# Tuning a nanobody against a DUF4375 protein

The nanobody covered a surface of several helices and an acidic loop on its target, a DUF4375 domain-containing protein from a Gammaproteobacteria bacterium.

Target sequence: MCAGGAFPATVGGRSKSSLAGKETPVDAALARALVEALQAEVNNGGFEQFFFNSAGDRTRETIEALSAIGAPHTASIVGRAAAKFPGGLPPEDRFARQRLLLDRVSPDSDAFSEEDAAFLEHREDLEALVSKYAG

Starting nanobody: QVQLVESGGGLVQAGGSLRLSCVVSGSSSSFLMMGWYRQAPGKQRELVAAIELNDGSFYVDSVKGRFTISKDNAKKTVYLQMNSLKPEDTADYFCNLRPGGLHSTNVWGQGTQVTVSS

Structure prediction before any mutation:
Amino acid sequence: MCAGGAFPATVGGRSKSSLAGKETPVDAALARALVEALQAEVNNGGFEQFFFNSAGDRTRETIEALSAIGAPHTASIVGRAAAKFPGGLPPEDRFARQRLLLDRVSPDSDAFSEEDAAFLEHREDLEALVSKYAG
Amino acid sequence: QVQLVESGGGLVQAGGSLRLSCVVSGSSSSFLMMGWYRQAPGKQRELVAAIELNDGSFYVDSVKGRFTISKDNAKKTVYLQMNSLKPEDTADYFCNLRPGGLHSTNVWGQGTQVTVSS
């Protein structure tokens, strides 16, 4: 089951162009799309919004993209937020993830206060890192 | 300031129906969603149903097919229609509003008691 759901709605112009099937580098267009979606959601409504919306479908890939572009601090922030879900990672299935978020993870909308604050310090310049990675 | 007022709780026989209402008052901002939670004595509060601004709805498995969440934007009211009630539905029912956005805080109602007798 390599296709873990229907997620391309958040990836502008994406392509699964890995020819080797085992790739260390993240595709530059995919990395840009994942990082931009993360920024749009967290800057607007915090990690609760990110996990509620479609961008959260690809949380693992988003963490990988952040590491690949040279943003390990931000990758760590996203990882800590993700670890608050049972099993250590949010479900890829959006409705399952939304139910857990509302019921268990953040019923009072305060589960991610520390991660939101850390992300919004903007310690790493994600736009610059993505642009450099893409070429 | 947003406030939530629930009504419609009470005593009902098993198999019966109740309709809960949650009226939103005060100056409103946009919200991500509203919902109903319940808490039985000695138990953790749990989600029952939620409705998004754009009408998407969510239900826990134990109430699917029996409960319906809906809203009336003109009346600023969210409803929970509860059919085929069971004794295990006995709980305090709380309305919840999630405004969304950074630094926002959920708003909770005071609760309305539902008691389902055998």

Numbering runs sequentially along each chain, without an antibody scheme. At the start, the binder's CDR1 and CDR2 gathered around target F52, and its framework lay along target R99 to R104. CDR3 paired with target E48, followed the S106 to S109 loop and reached G45 and L120. Every structure and outcome here came from computation, and none from an assay.

## CDR3 near target G45 and L120

Round 1 made L102V in the binder's CDR3, and binding probably deteriorated sharply. Leucine had rested against target N44, G45 and L120, whereas the variant could not be placed reliably. Valine's shorter reach may have mattered in this background, but there were no trustworthy new contacts to check that against. The starting design remained the running best.

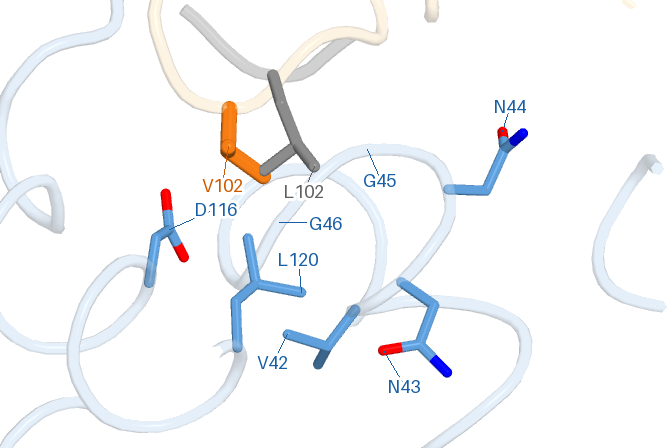
Binder L102V near target G45, D116 and L120, with the old side chain gray, the new one orange and target residues blue. Only one of the repeated predictions is pictured each time, with dashes for its possible hydrogen bonds; the discussion ignores those that don't recur across predictions.

## CDR2 beside target F52

The F58G variant of round 2 was dropped, with far weaker binding predicted. The binder's phenylalanine had lain against target F52, F95 and Q98, and with glycine no dependable arrangement emerged. Removing the side chain presumably emptied a nonpolar contact and may also have loosened the backbone.

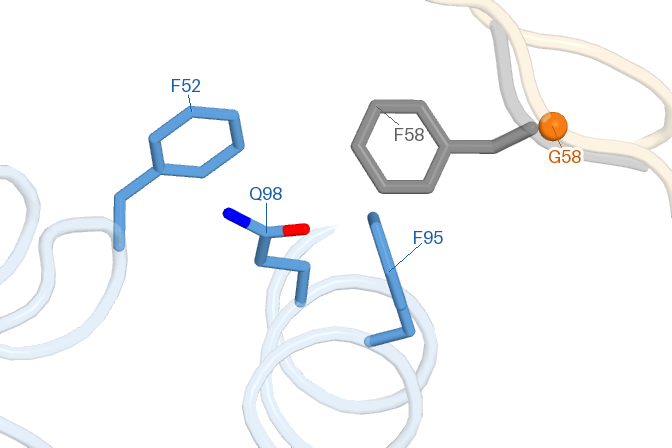
Binder F58G laid onto the earlier pose, beside target F52, F95 and Q98.

After F58I in round 3, modelled binding moved steeply upward from the running best. Isoleucine kept target F52 and Q98 and exchanged F95 for R99. A compact, branched hydrocarbon may fit better than a flat ring between that target phenylalanine and the helix beside it. This variant became the running best.

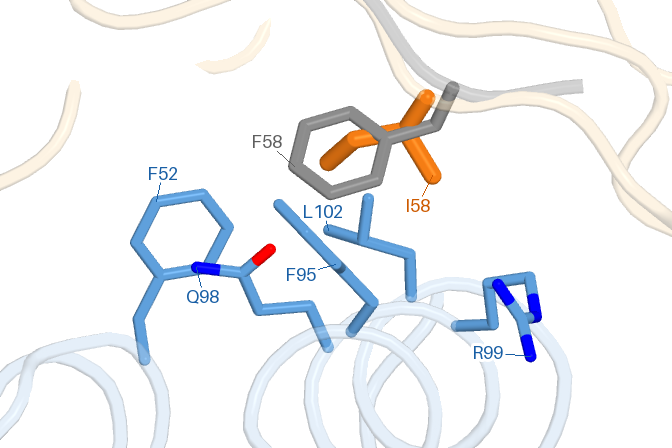
Binder F58I among target F52, F95, Q98, R99 and L102.

## The CDR2 edge and the middle of CDR3

For S57T + H103F in round 4, predicted binding improved, and both substitutions were carried forward. Binder position 57 had no stable contact before or after. At 103, histidine had also lacked one, but phenylalanine settled against target D116, A117 and L120. Covering that helix face with a nonpolar ring is a plausible explanation, although neither substitution was tried alone.

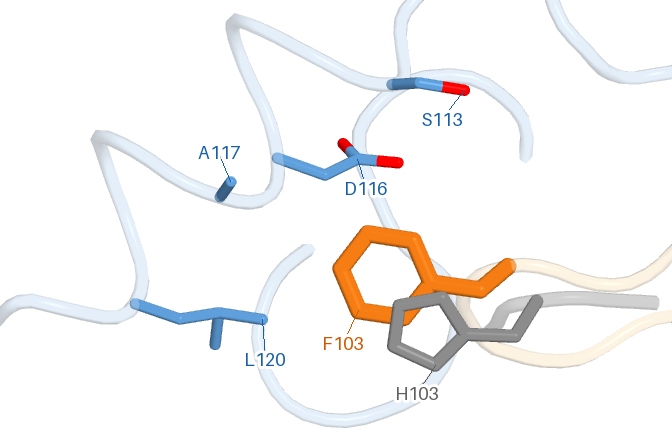
Binder H103F beside target S113, D116, A117 and L120.

Round 5's G100V variant was discarded, as it was expected to bind far worse. Neither residue at this binder position held a lasting contact, so the contacts do not explain the loss. Glycine permits backbone angles that valine resists, and CDR3 may need that freedom.

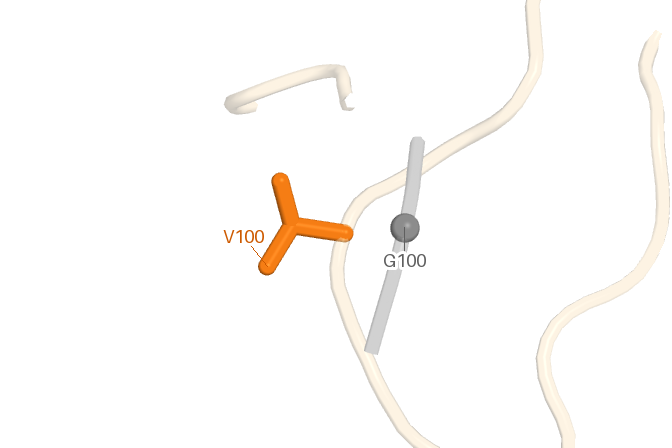
Binder G100V, with no target residue close enough to be drawn.

With F103L in round 6, computed binding moved downward. The binder's ring had covered target D116, A117 and L120, while leucine engaged none of them consistently. Being nonpolar was apparently not enough, and the ring's breadth and reach seemed to matter. F103 stayed.

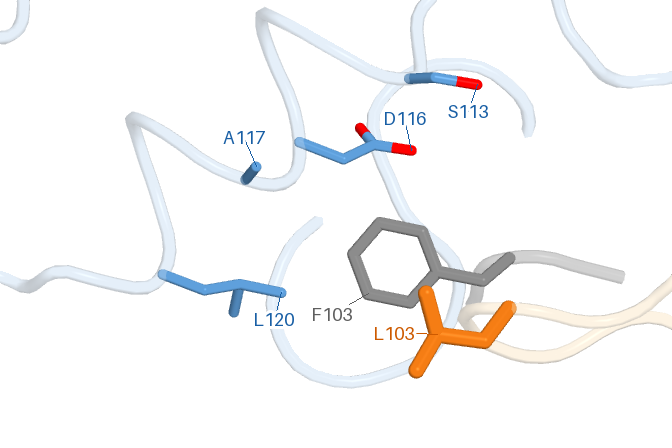
Binder F103L beside target S113, D116, A117 and L120.

For S104T in round 7, binding probably persisted unchanged. Serine had grazed target S109, and threonine grazed D108 as well, while binder N106 gained a backbone-to-backbone hydrogen bond with target D108. These additions brought no clear predicted benefit, and the running best kept S104.

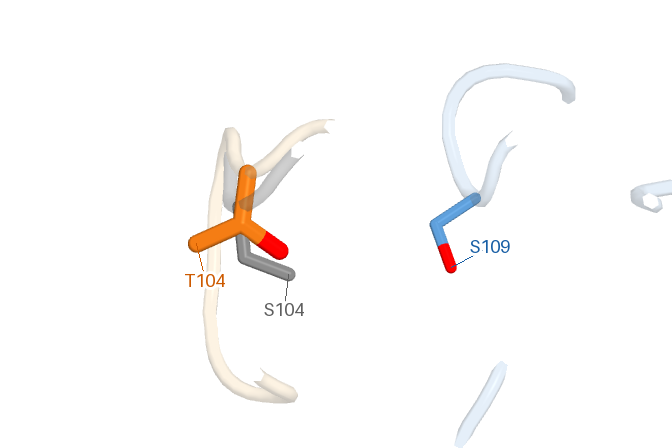
Binder S104T next to target S109.

## CDR2 against the target's Q98 helix

Round 8's I58H variant was rejected, with much poorer binding predicted. Isoleucine had touched target F52, Q98 and R99, whereas histidine met Q98 and the target's own L102. Losing F52 suggests that a polar ring was a poor match for this partly hydrophobic site.

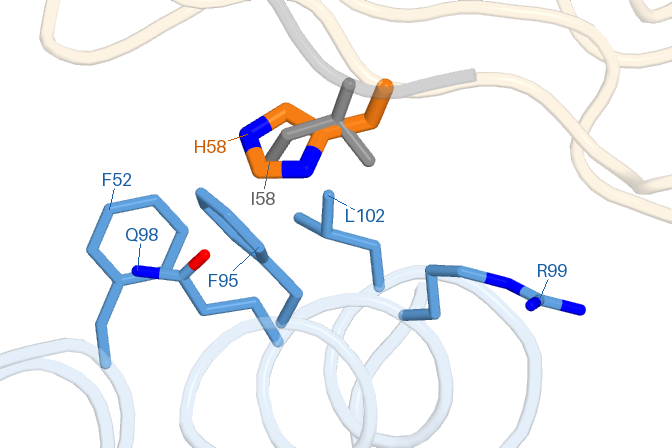
Binder I58H among target F52, Q98, R99 and L102.

## CDR3 between the helices and the acidic loop

After L102T + S104R in round 9, modelled binding fell below the running best, and neither was kept. Binder L102 had by then been lying against target G45, D116 and L120, and threonine lost L120. Arginine at 104 only brushed target S109, as serine had, and the backbone bond between binder N106 and target D108 appeared again. The lost hydrophobic contact is a likely cause, but the two substitutions were not separated.

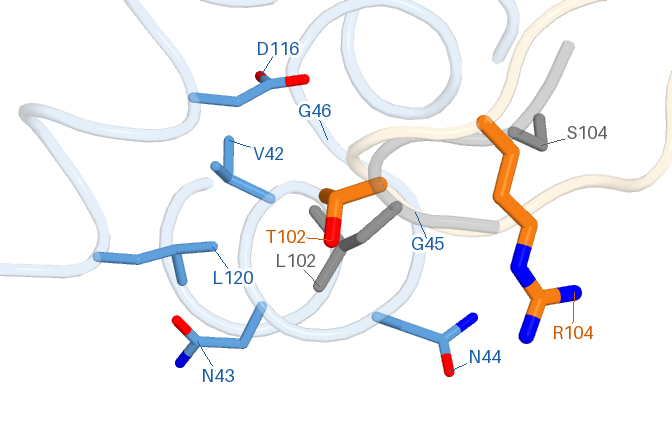
Binder L102T + S104R, with target G45, D116 and L120 among the residues drawn.

For T105D in round 10, predicted binding deteriorated, so threonine stayed. Its faint contact with target D108 vanished with aspartate. A negative charge on the binder may have been repelled by this acidic loop.

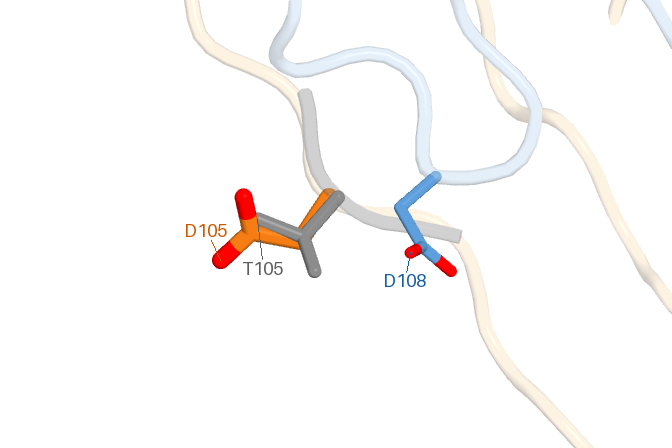
Binder T105D near target D108.

The L102N + F103W variant of round 11 was set aside, being computed to bind far worse. Asparagine only skimmed target N44 and G45, giving up leucine's contacts with D116 and L120. Tryptophan kept target L120 and reached G46 but left D116 and A117. A polar amide and a bulkier ring could each have disturbed the fit.

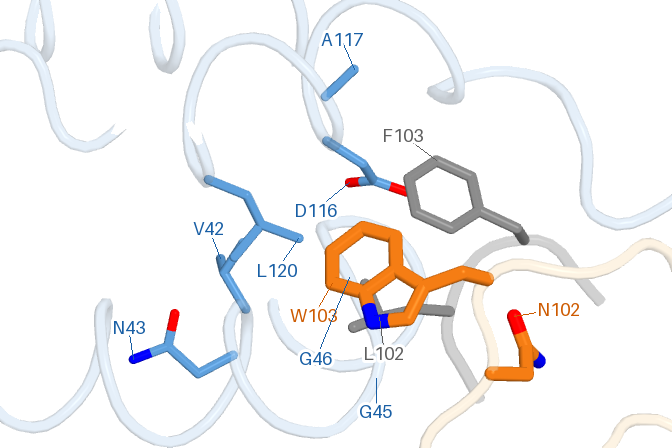
Binder L102N + F103W near target G45, G46, D116, A117 and L120.

## CDR2 and target F95

Round 12 made the reversion I58F, and modelled binding moved downward. The ring met target F52, F95, Q98 and L102 but lost R99. Touching more residues evidently did not mean fitting better. Isoleucine, now favored over phenylalanine in both backgrounds, was retained.

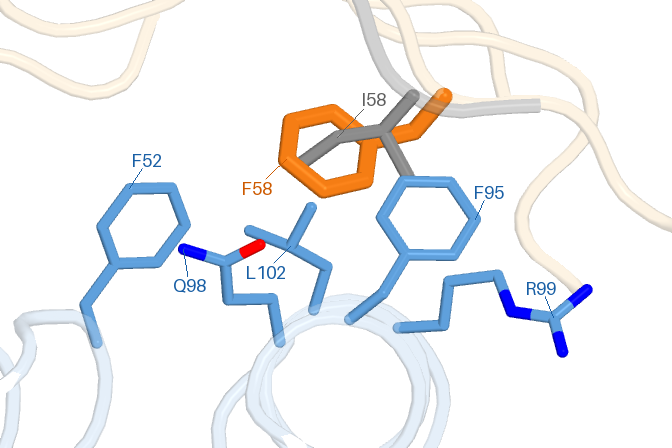
Binder I58F among target F52, F95, Q98, R99 and L102.

## The end of CDR3 along target D108

For S104N + T105I in round 13, binding probably weakened, and the running best stood. Asparagine remained at the fringe of target S109, while isoleucine lightly touched D108, S109 and D110. Binder N106 again gained its backbone bond to target D108. Isoleucine may be ill suited to such polar neighbors, but these marginal contacts do not settle the cause.

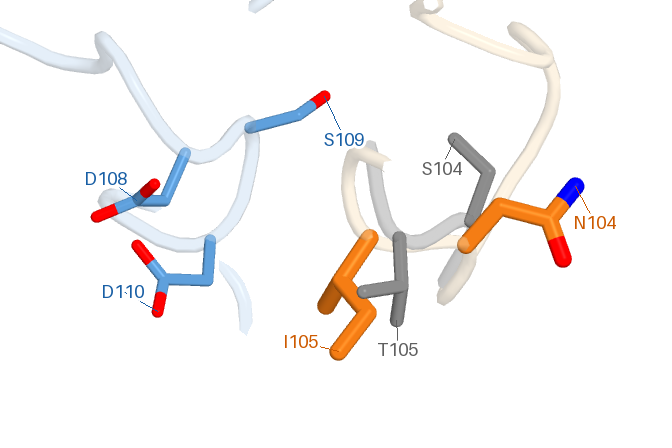
Binder S104N + T105I beside target D108, S109 and D110.

Round 14's N106A variant was a keeper, predicted to bind better. Asparagine had hydrogen-bonded to target S109 and the backbone of P107. Alanine gave up both bonds, stayed against target D108 and bonded to it backbone to backbone. Binder N96 now bonded to the target's P107 backbone, and binder R98 rested against target S109 instead of hydrogen-bonding to it.

The D108 backbone bond had appeared earlier without any gain, so it is unlikely to be the whole explanation. The smaller side chain may have let the neighboring residues settle more comfortably.

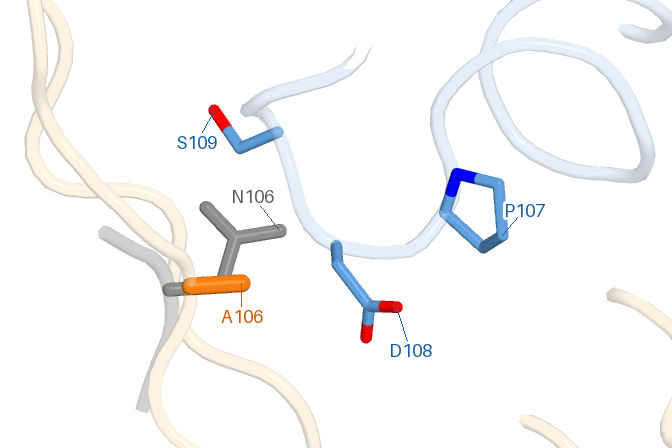
Binder N106A beside target P107, D108 and S109.

## Around target F52, E48 and the loop

After E52D + A106Y in round 15, computed binding dropped steeply, and neither was carried forward. Binder E52 had leaned on target F52, and A106 on target D108, but the variant had no credible placement. Aspartate may have been too short, tyrosine too large, or both.

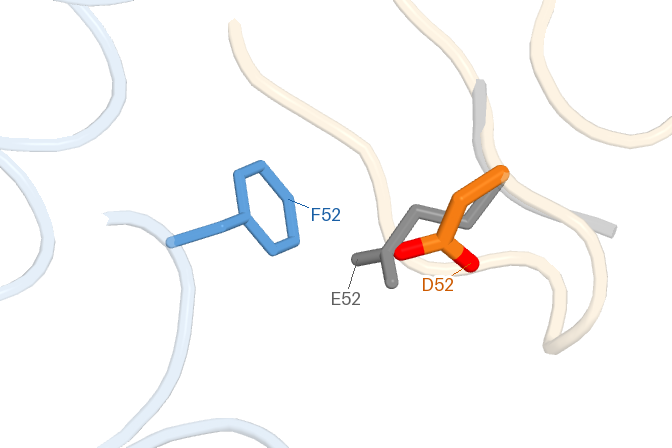
Binder E52D laid onto the earlier pose, beside target F52.

For R98K + L102V in round 16, predicted binding stayed about level, and the running best was unchanged. Lysine preserved arginine's salt bridge to target E48, its contact with target L102 and its bonds to the S106 and P107 backbone, and it added a hydrogen bond to S109. Valine held target G45, D116 and L120 and added G46, while binder Y37 gained contact with target P107.

The valine that fared so badly in round 1 was therefore tolerated here. Either K98 or the substitutions accumulated in between could have made the difference.

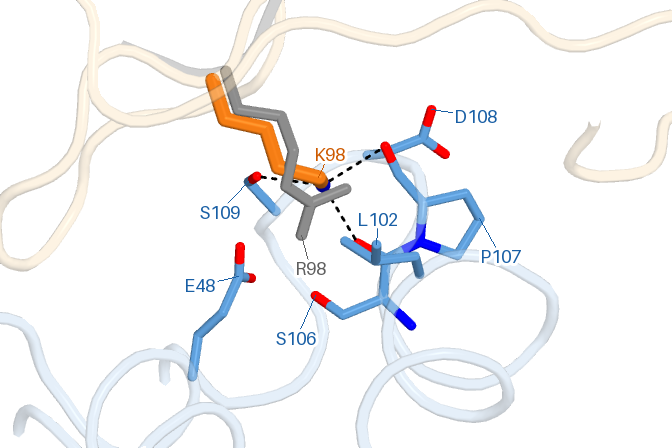
Binder R98K near target E48, L102, S106, P107 and S109.

## The whole interface

The best design was that of round 14, carrying S57T + F58I + H103F + N106A. It was predicted to bind far better than the start, with a confidently modelled interface.

Final nanobody: QVQLVESGGGLVQAGGSLRLSCVVSGSSSSFLMMGWYRQAPGKQRELVAAIELNDGTIYVDSVKGRFTISKDNAKKTVYLQMNSLKPEDTADYFCNLRPGGLFSTAVWGQGTQVTVSS

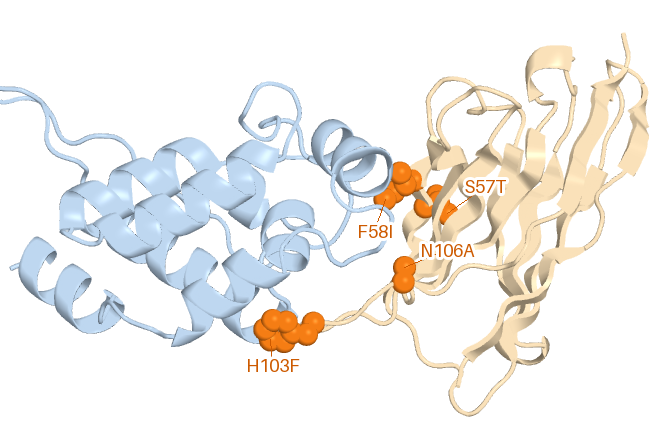
The final complex, with the target pale blue, the binder pale orange and side chains that differ from the start as orange spheres.

The predictions favor nonpolar side chains at two target patches. Against target F52, Q98 and R99, binder position 58 did best with isoleucine, ahead of phenylalanine, while glycine and histidine fared badly. Around target L120, the favored binder pair was L102 and F103. Valine at 102 depended on context, and variants with a polar residue at 102, or leucine or tryptophan at 103, lost ground, though most of these changes came in pairs.

Between the patches, the favored designs kept a positive residue at binder 98 facing target E48, and a small alanine at 106 against the target loop. Binder M33 and E52 on target F52, and framework residues Y37, Q44, R45, L47 and W108, also contributed contacts, but none was probed alone. The predictions argue for keeping binder G100, avoiding a negative charge at 105 and treating bulk at 106 with caution. Extra glancing contacts from 104 and 105 offered no predicted gain.